Fitting a nanobody around a tryptophan on a Vulcanisaeta rhodanese-like protein

A tryptophan projects from a helix of this target, a rhodanese-like domain-containing protein from Vulcanisaeta. Around its broad ring lie leucines, valines and a mix of acidic and basic side chains. Our binder is a nanobody. The structures and binding effects described here may be plausible, but all are computed, not measured.

Target sequence: MLGTSDVEIDHVPENAVVIDLRSRSEYEAWHYPGAVNVDVDELVSTAEAMGRDKVYVLYCSRGLSSRWGALELRRLGFKAFSIDINRLRRSS

Starting nanobody: EVQLVESGGGLVQAGESLRLSCAASGSVSSFDDAGWYRQPPGKQREGVAAIFSSGDTLYAESVKGRFAISKANAKNTVYLQMNSLRPEDTAVYYCKVSIGRAIYWGQGTQVTVSS

Structure prediction before any mutation:
Amino acid sequence: MLGTSDVEIDHVPENAVVIDLRSRSEYEAWHYPGAVNVDVDELVSTAEAMGRDKVYVLYCSRGLSSRWGALELRRLGFKAFSIDINRLRRSS
Amino acid sequence: EVQLVESGGGLVQAGESLRLSCAASGSVSSFDDAGWYRQPPGKQREGVAAIFSSGDTLYAESVKGRFAISKANAKNTVYLQMNSLRPEDTAVYYCKVSIGRAIYWGQGTQVTVSS
């Protein structure tokens, strides 16, 4: 199972685009390797520029921004998931 | 053009309640999703609660059981009932509304919870 709902995922799939929705300072202190720092205002435009052939995995500090963002992306035709940042810190 | 009218903020004591509202007006169809982010002092904006056109809701873990989001579709209005407020709920609360590809943000409403 991918978690308690199908938007939540417990690991980063191969070749996923990982998006960090946190502040720039939090991103610079630590981020999942290869993650792109994107403000919530720019999430949709960023995904449009990168394409619908990607799988997007979003994370934030507390989980709601990334779940909401993933559902917004899904509504617009993107493949998107949310992951708990604590799973990323333990595995990286 | 869509206009958001936010109301309901203020200064309250810990344990008290407030109700935020956010009304979308202008030439607007029903929203696809709506809700609130908040920005505590010195921190980034964080998601608080969201409601979707389906009626499904999301809540931050820190507010579950205390906050309730609801909507009045006939008024294009979303409400956030905030009960059992704590000092850590102090923030500027921003309404966010999505209609298709368009995303609209309110100007923000200060909520201050004193101990």

Numbering is sequential along each chain, and the tryptophan is target W68. Every substitution is in the nanobody, and each candidate is built on and compared with the template, the best design so far.

What do D32Q and R101N do together? D32 in CDR1 forms a salt bridge with target R75, while R101 in CDR3 pairs with target E48 and rests against L76. Result: predicted binding is weaker. Q32 only grazes R75, and N101 only grazes L76. Losing these charge pairs is a likely cause, though the substitutions cannot be judged separately.

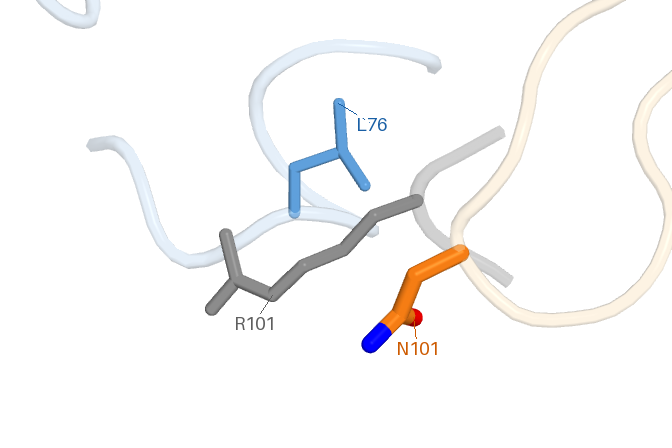
R101N near target L76, with the old binder laid onto the new pose; close-ups show old side chains in gray, new ones in orange and target residues in blue. Dashes in these pictures mark polar contacts in a single prediction; the discussion ignores those that don't recur across predictions.

How does L58R fare? L58 in CDR2 lies against target L64, R67 and W68. Result: predicted binding is much weaker. No reliable pose emerges. Arginine probably suits this spot poorly, bringing charge to a greasy patch beside the target's own arginine.

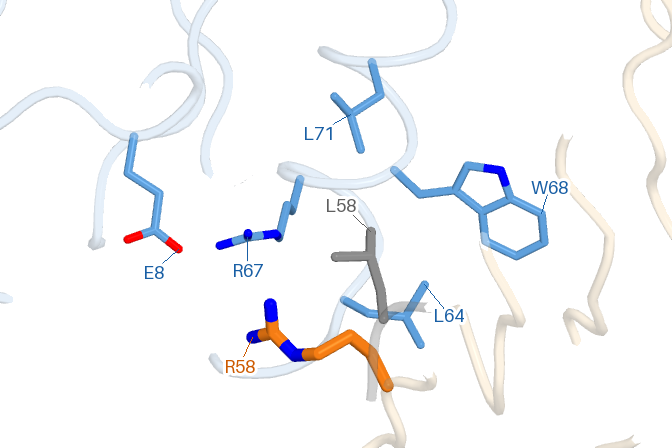
L58R with target E8, L64, R67, W68 and L71.

What about A50M? The methyl group of A50 in CDR2 sits against target W68. Result: the candidate has much weaker predicted binding. M50 still touches W68, but nanobody D33 loses its hydrogen bond to the ring and F52 loses its packing there. The longer side chain seems to crowd its neighbours off the tryptophan.

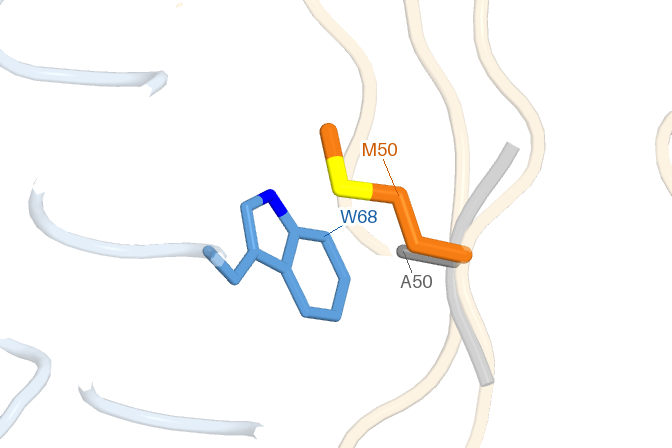
A50M with target W68.

What happens with D32E, A50I and F52Q? D32 pairs with target R75, A50 touches W68, and F52 in CDR2 covers W68 and L71. Result: predicted binding is far weaker. The pose is uncertain, but extra bulk at 50 and the loss of an aromatic ring at 52 are both plausible causes.

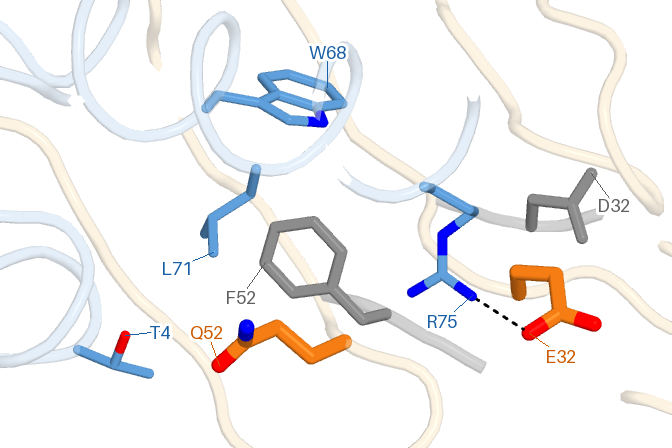
F52Q and D32E with target T4, W68, L71 and R75.

How do Y59N, S98K and I103V combine? Y59 in CDR2 brushes target L64 and R67. In CDR3, S98 hydrogen bonds to target E72, and I103 lightly touches V44 and E72. Result: binding is predicted to be much weaker. Without a dependable pose, there are no contacts to say which substitution is responsible.

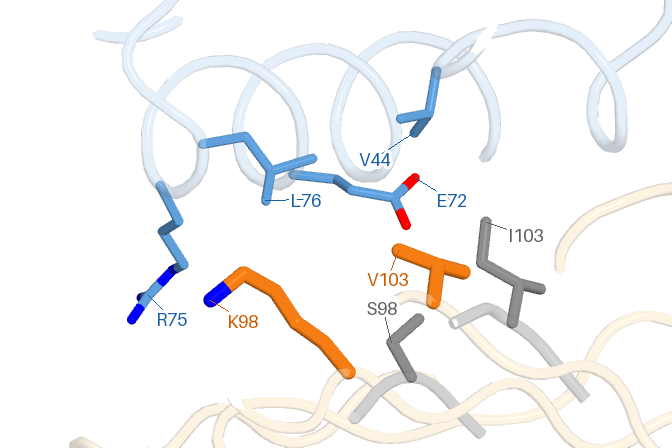
S98K and I103V with target V44, E72, R75 and L76.

What follows from G35S with F52Y? G35 in CDR1 just reaches target W68, and F52 lies on W68 and L71. Result: much weaker predicted binding. The model cannot place this candidate with confidence. Each substitution adds a hydroxyl near the tryptophan, where there may be little room for one.

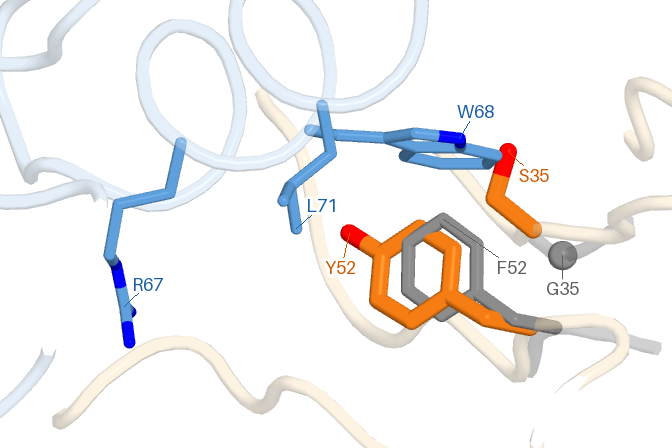
F52Y and G35S, laid onto the earlier pose, with target R67, W68 and L71.

What if D32Q is paired with G100W? Both old residues engage target R75, D32 by a salt bridge and G100 in CDR3 by a backbone hydrogen bond. Result: this pair gives weaker predicted binding. Q32 leans on R75 without the charge pairing, and W100 finds no lasting contact. Nanobody S53 gains a hydrogen bond to R75, which apparently does not cover the losses.

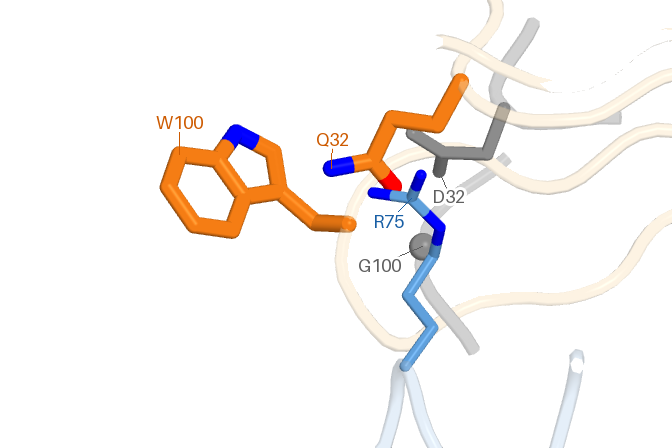
D32Q and G100W with target R75.

And G100Q alone? The glycine meets target R75 through its backbone. Result: predicted binding is weaker. That hydrogen bond disappears and Q100 gains nothing steady. Glycine permits backbone angles that other residues resist, which could explain why neither replacement keeps the bond.

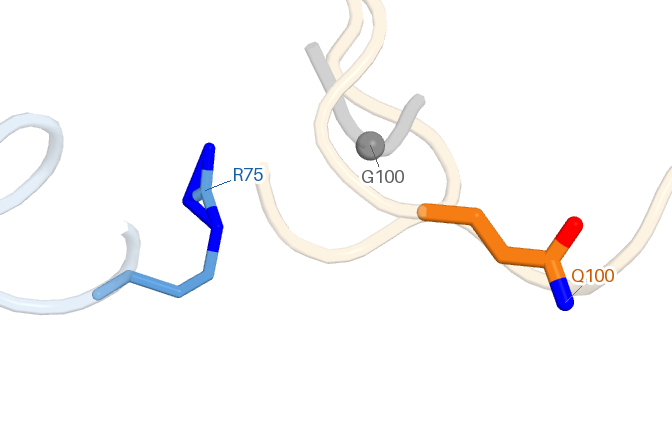
G100Q with target R75.

What does Y59L do? Y59 makes only glancing contact with target L64 and R67. Result: predicted binding is stronger, and this candidate becomes the template. L59 touches the same residues just as lightly, so the contacts do not explain the gain.

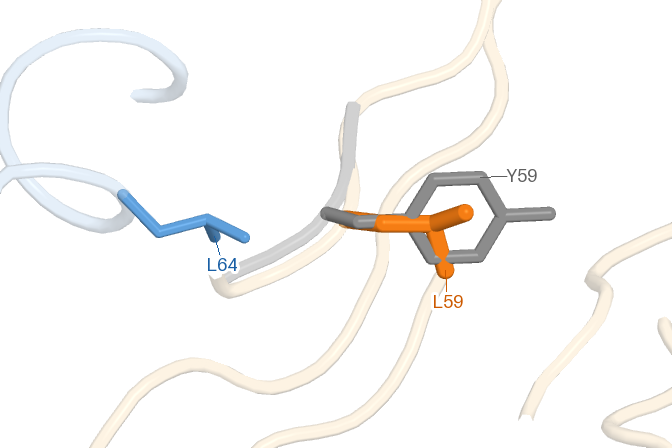
Y59L with target L64.

How about D56E, T57N and I103N? In this template, D56 in CDR2 rests on target T4, while T57 and I103 have no consistent partner. Result: the three together make predicted binding much weaker. E56 touches G3 and hydrogen bonds to the T4 backbone, N57 stays free, and N103 bonds to E72. Meanwhile nanobody D33 loses its hydrogen bond to W68, which may outweigh the new ones.

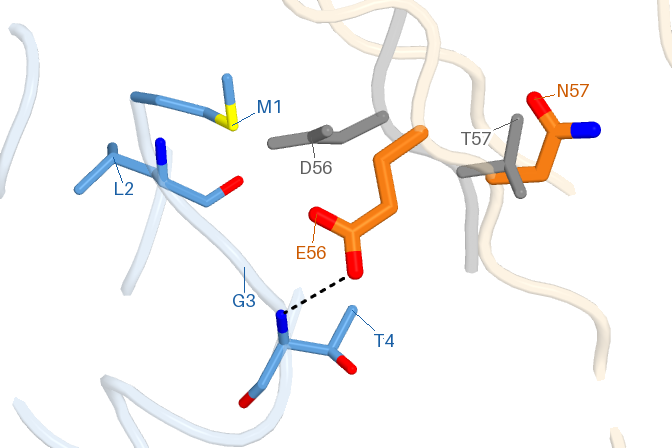
D56E and T57N with target M1, L2, G3 and T4.

What does D56E do by itself? D56 lies against T4, near the target's N terminus. Result: predicted binding is about the same, and the template stays. E56 keeps that contact, so the previous loss probably involves T57N, I103N or the combination.

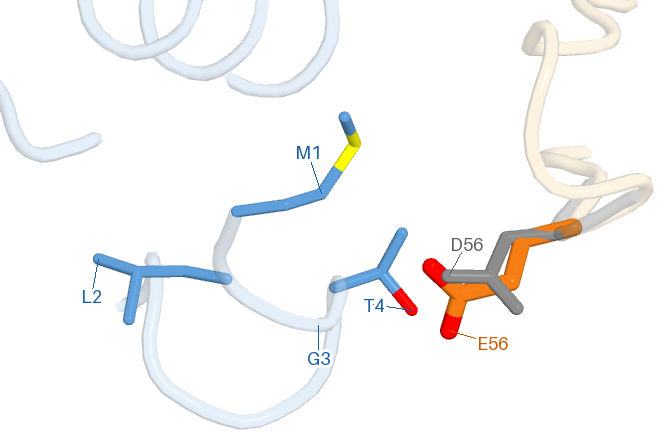
D56E with target M1, L2, G3 and T4.

What comes of A50L, L58G and L59V? A50 meets target W68, L58 spans T4, L64, R67 and W68, and L59 skims L64 and R67. Result: predicted binding turns far weaker. No trustworthy pose is found. Crowding at 50 and stripping away the nonpolar side chain at 58 would both fit the earlier single substitutions.

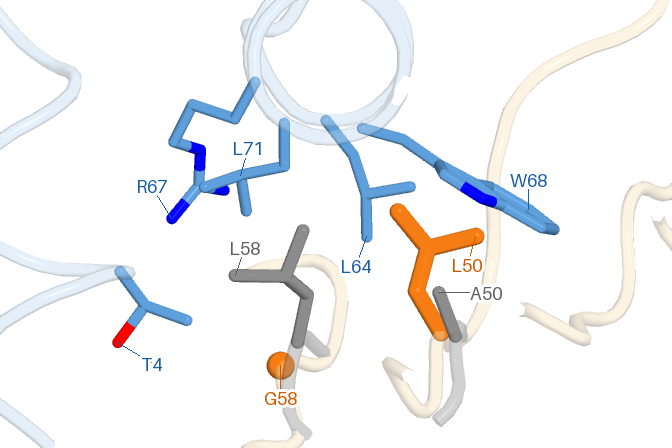
L58G and A50L, laid onto the earlier pose, with target T4, L64, R67, W68 and L71.

How do D32L, G35S and F52M fare? D32 pairs with target R75, G35 grazes W68, and F52 covers W68 and L71. Result: the prediction is for much weaker binding. L32 touches R75 without a salt bridge, and M52 meets T4 and W68 but leaves L71. S35 hydrogen bonds to W68, while nanobody D33 loses its bond to that ring and Y37 its packing. The new contact may simply displace better ones.

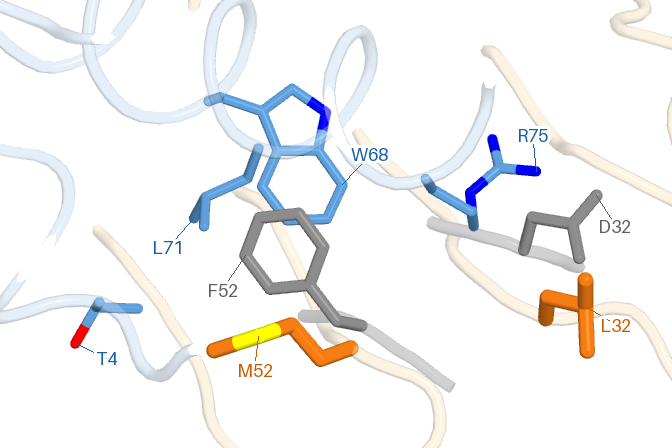
F52M and D32L with target T4, W68, L71 and R75.

What about D33N, S53D and S98R? D33 in CDR1 hydrogen bonds to target W68 and pairs with R75, but sits near the like-charged E72. S53 in CDR2 has no steady partner, and S98 bonds to E72. Result: stronger predicted binding, so all three enter the template. N33 hydrogen bonds to both W68 and E72, D53 forms a salt bridge with R75, and R98 forms one with E72. Nanobody L59 also gains a backbone bond to R67, though D32's packing and G100's bond with R75 are lost. Better charge matching is the likely reason, with the credit belonging to the set.

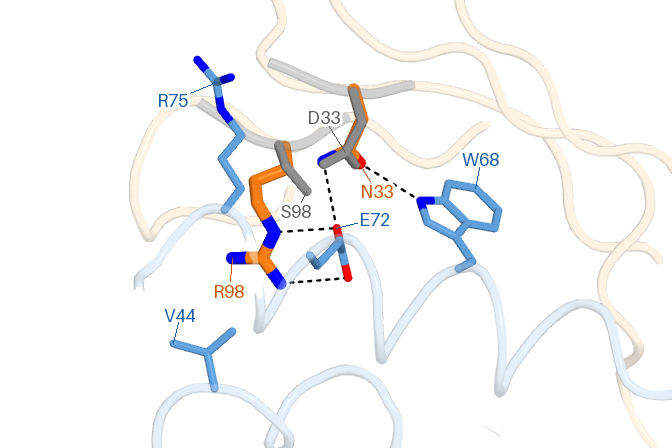
D33N and S98R with target V44, W68, E72 and R75.

What happens with A102R and I103N? A102 in CDR3 makes no regular contact, and I103 now rests against target D41. Result: predicted binding is stronger, and both are carried forward. N103 hydrogen bonds to D41 and R102 stays free. Nanobody R98 gains contact with V44, while K96 loses its salt bridge to E72. An amide plausibly suits D41 better than isoleucine does, but N103 also appeared in a much weaker candidate, so context or R102 may matter.

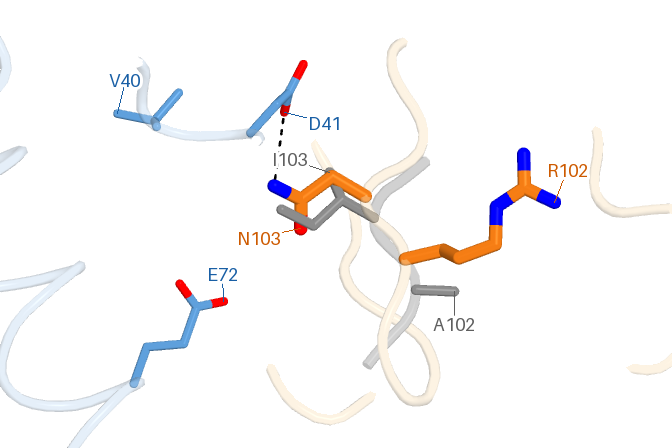
I103N and A102R with target V40, D41 and E72.

How do N33G, D53R and R102A combine? N33 bonds to target W68 and E72, D53 pairs with R75, and R102 has no fixed partner. Result: binding is expected to be far weaker. The pose is unreliable, but glycine removes the bonding amide, and arginine at 53 would likely repel R75.

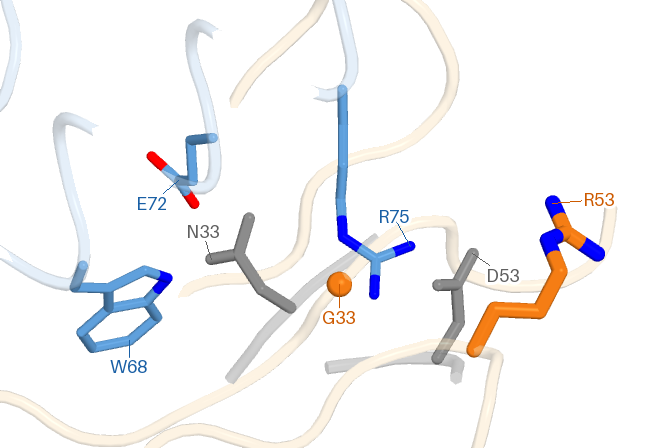
N33G and D53R with target W68, E72 and R75.

What does N103R do? N103 hydrogen bonds to target D41. Result: predicted binding is much weaker. R103 forms a salt bridge with D41 and nanobody K96 regains its own with E72. However, nanobody N33, Y37 and L59 lose their hydrogen bonds to target E72, S65 and R67, respectively. The long side chain may win its charge pair by shifting the rest of the interface.

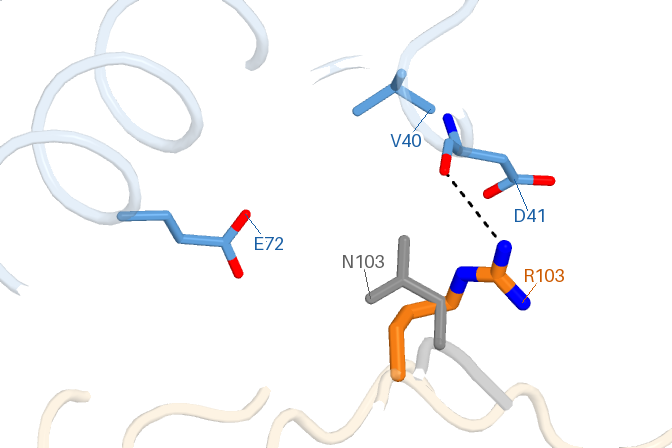
N103R with target V40, D41 and E72.

And N33G alone? N33 links target W68 and E72 through hydrogen bonds. Result: this substitution is enough to make predicted binding much weaker. G33 holds neither partner, and nanobody R98 slips off V44. The amide appears to be an anchor of this template.

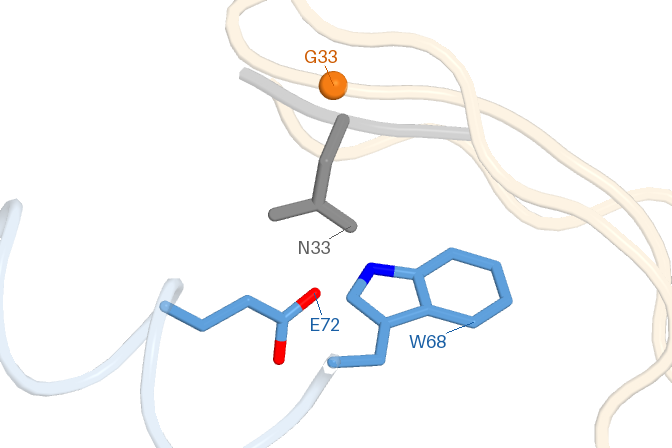
N33G with target W68 and E72.

What follows from G35R with F52M? G35 sits at the edge of target W68, and F52 now lies across W68, L71 and R75. Result: far weaker predicted binding, with no convincing pose. Arginine may not fit where glycine did, and methionine lacks the flat ring, though neither is tested alone.

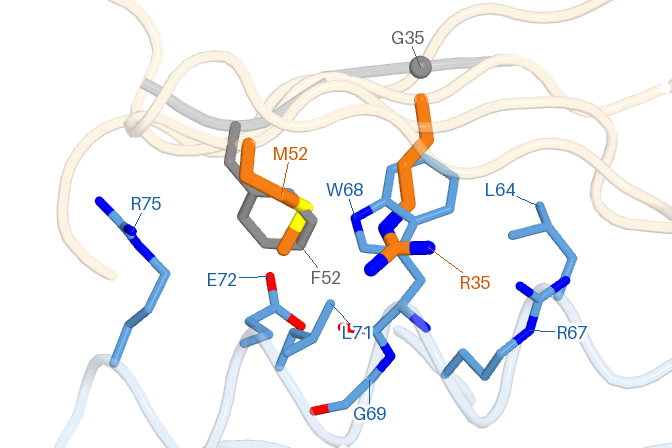
F52M and G35R, laid onto the earlier pose, with target L64, R67, W68, G69, L71, E72 and R75.

The best design carries D33N, S53D, Y59L, S98R, A102R and I103N. Its predicted binding is much stronger than that of the starting nanobody, and its interface is modelled with confidence.

Final nanobody: EVQLVESGGGLVQAGESLRLSCAASGSVSSFDNAGWYRQPPGKQREGVAAIFDSGDTLLAESVKGRFAISKANAKNTVYLQMNSLRPEDTAVYYCKVRIGRRNYWGQGTQVTVSS

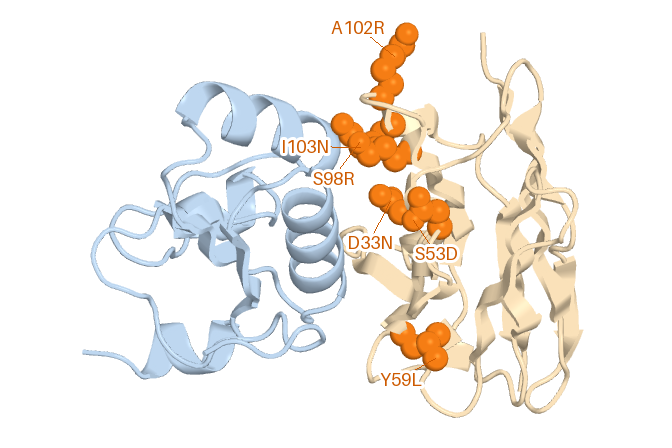
The final complex, with the target in pale blue, the nanobody in pale orange and side chains that differ from the start as orange spheres.

What does this target want? The predictions favor a close, largely nonpolar fit around its W68, L64 and L71, supplied by nanobody A50, F52 and L58, with framework Y37 and the stem of K96 also against the ring. Small alanine at 50 and leucine at 58 have support from single substitutions. The case for F52 and G35 rests on combined changes, all of which weaken predicted binding. Leucine is preferred to tyrosine at 59, for reasons that remain unclear.

Around that core, the predictions favor matched polar partners. Nanobody N33 bonds to target W68 and E72, D53 pairs with R75, R98 with E72, and R101 with E48, while N103 bonds to D41. In the framework, E46 pairs with target R62, and W105 covers V40 and D41. They argue against bulk at 50, arginine at 58 or 103, glycine at 33 and, in the starting pose, replacing G100. A new hydrogen bond or salt bridge tends not to help when existing contacts along the W68 helix are given up for it.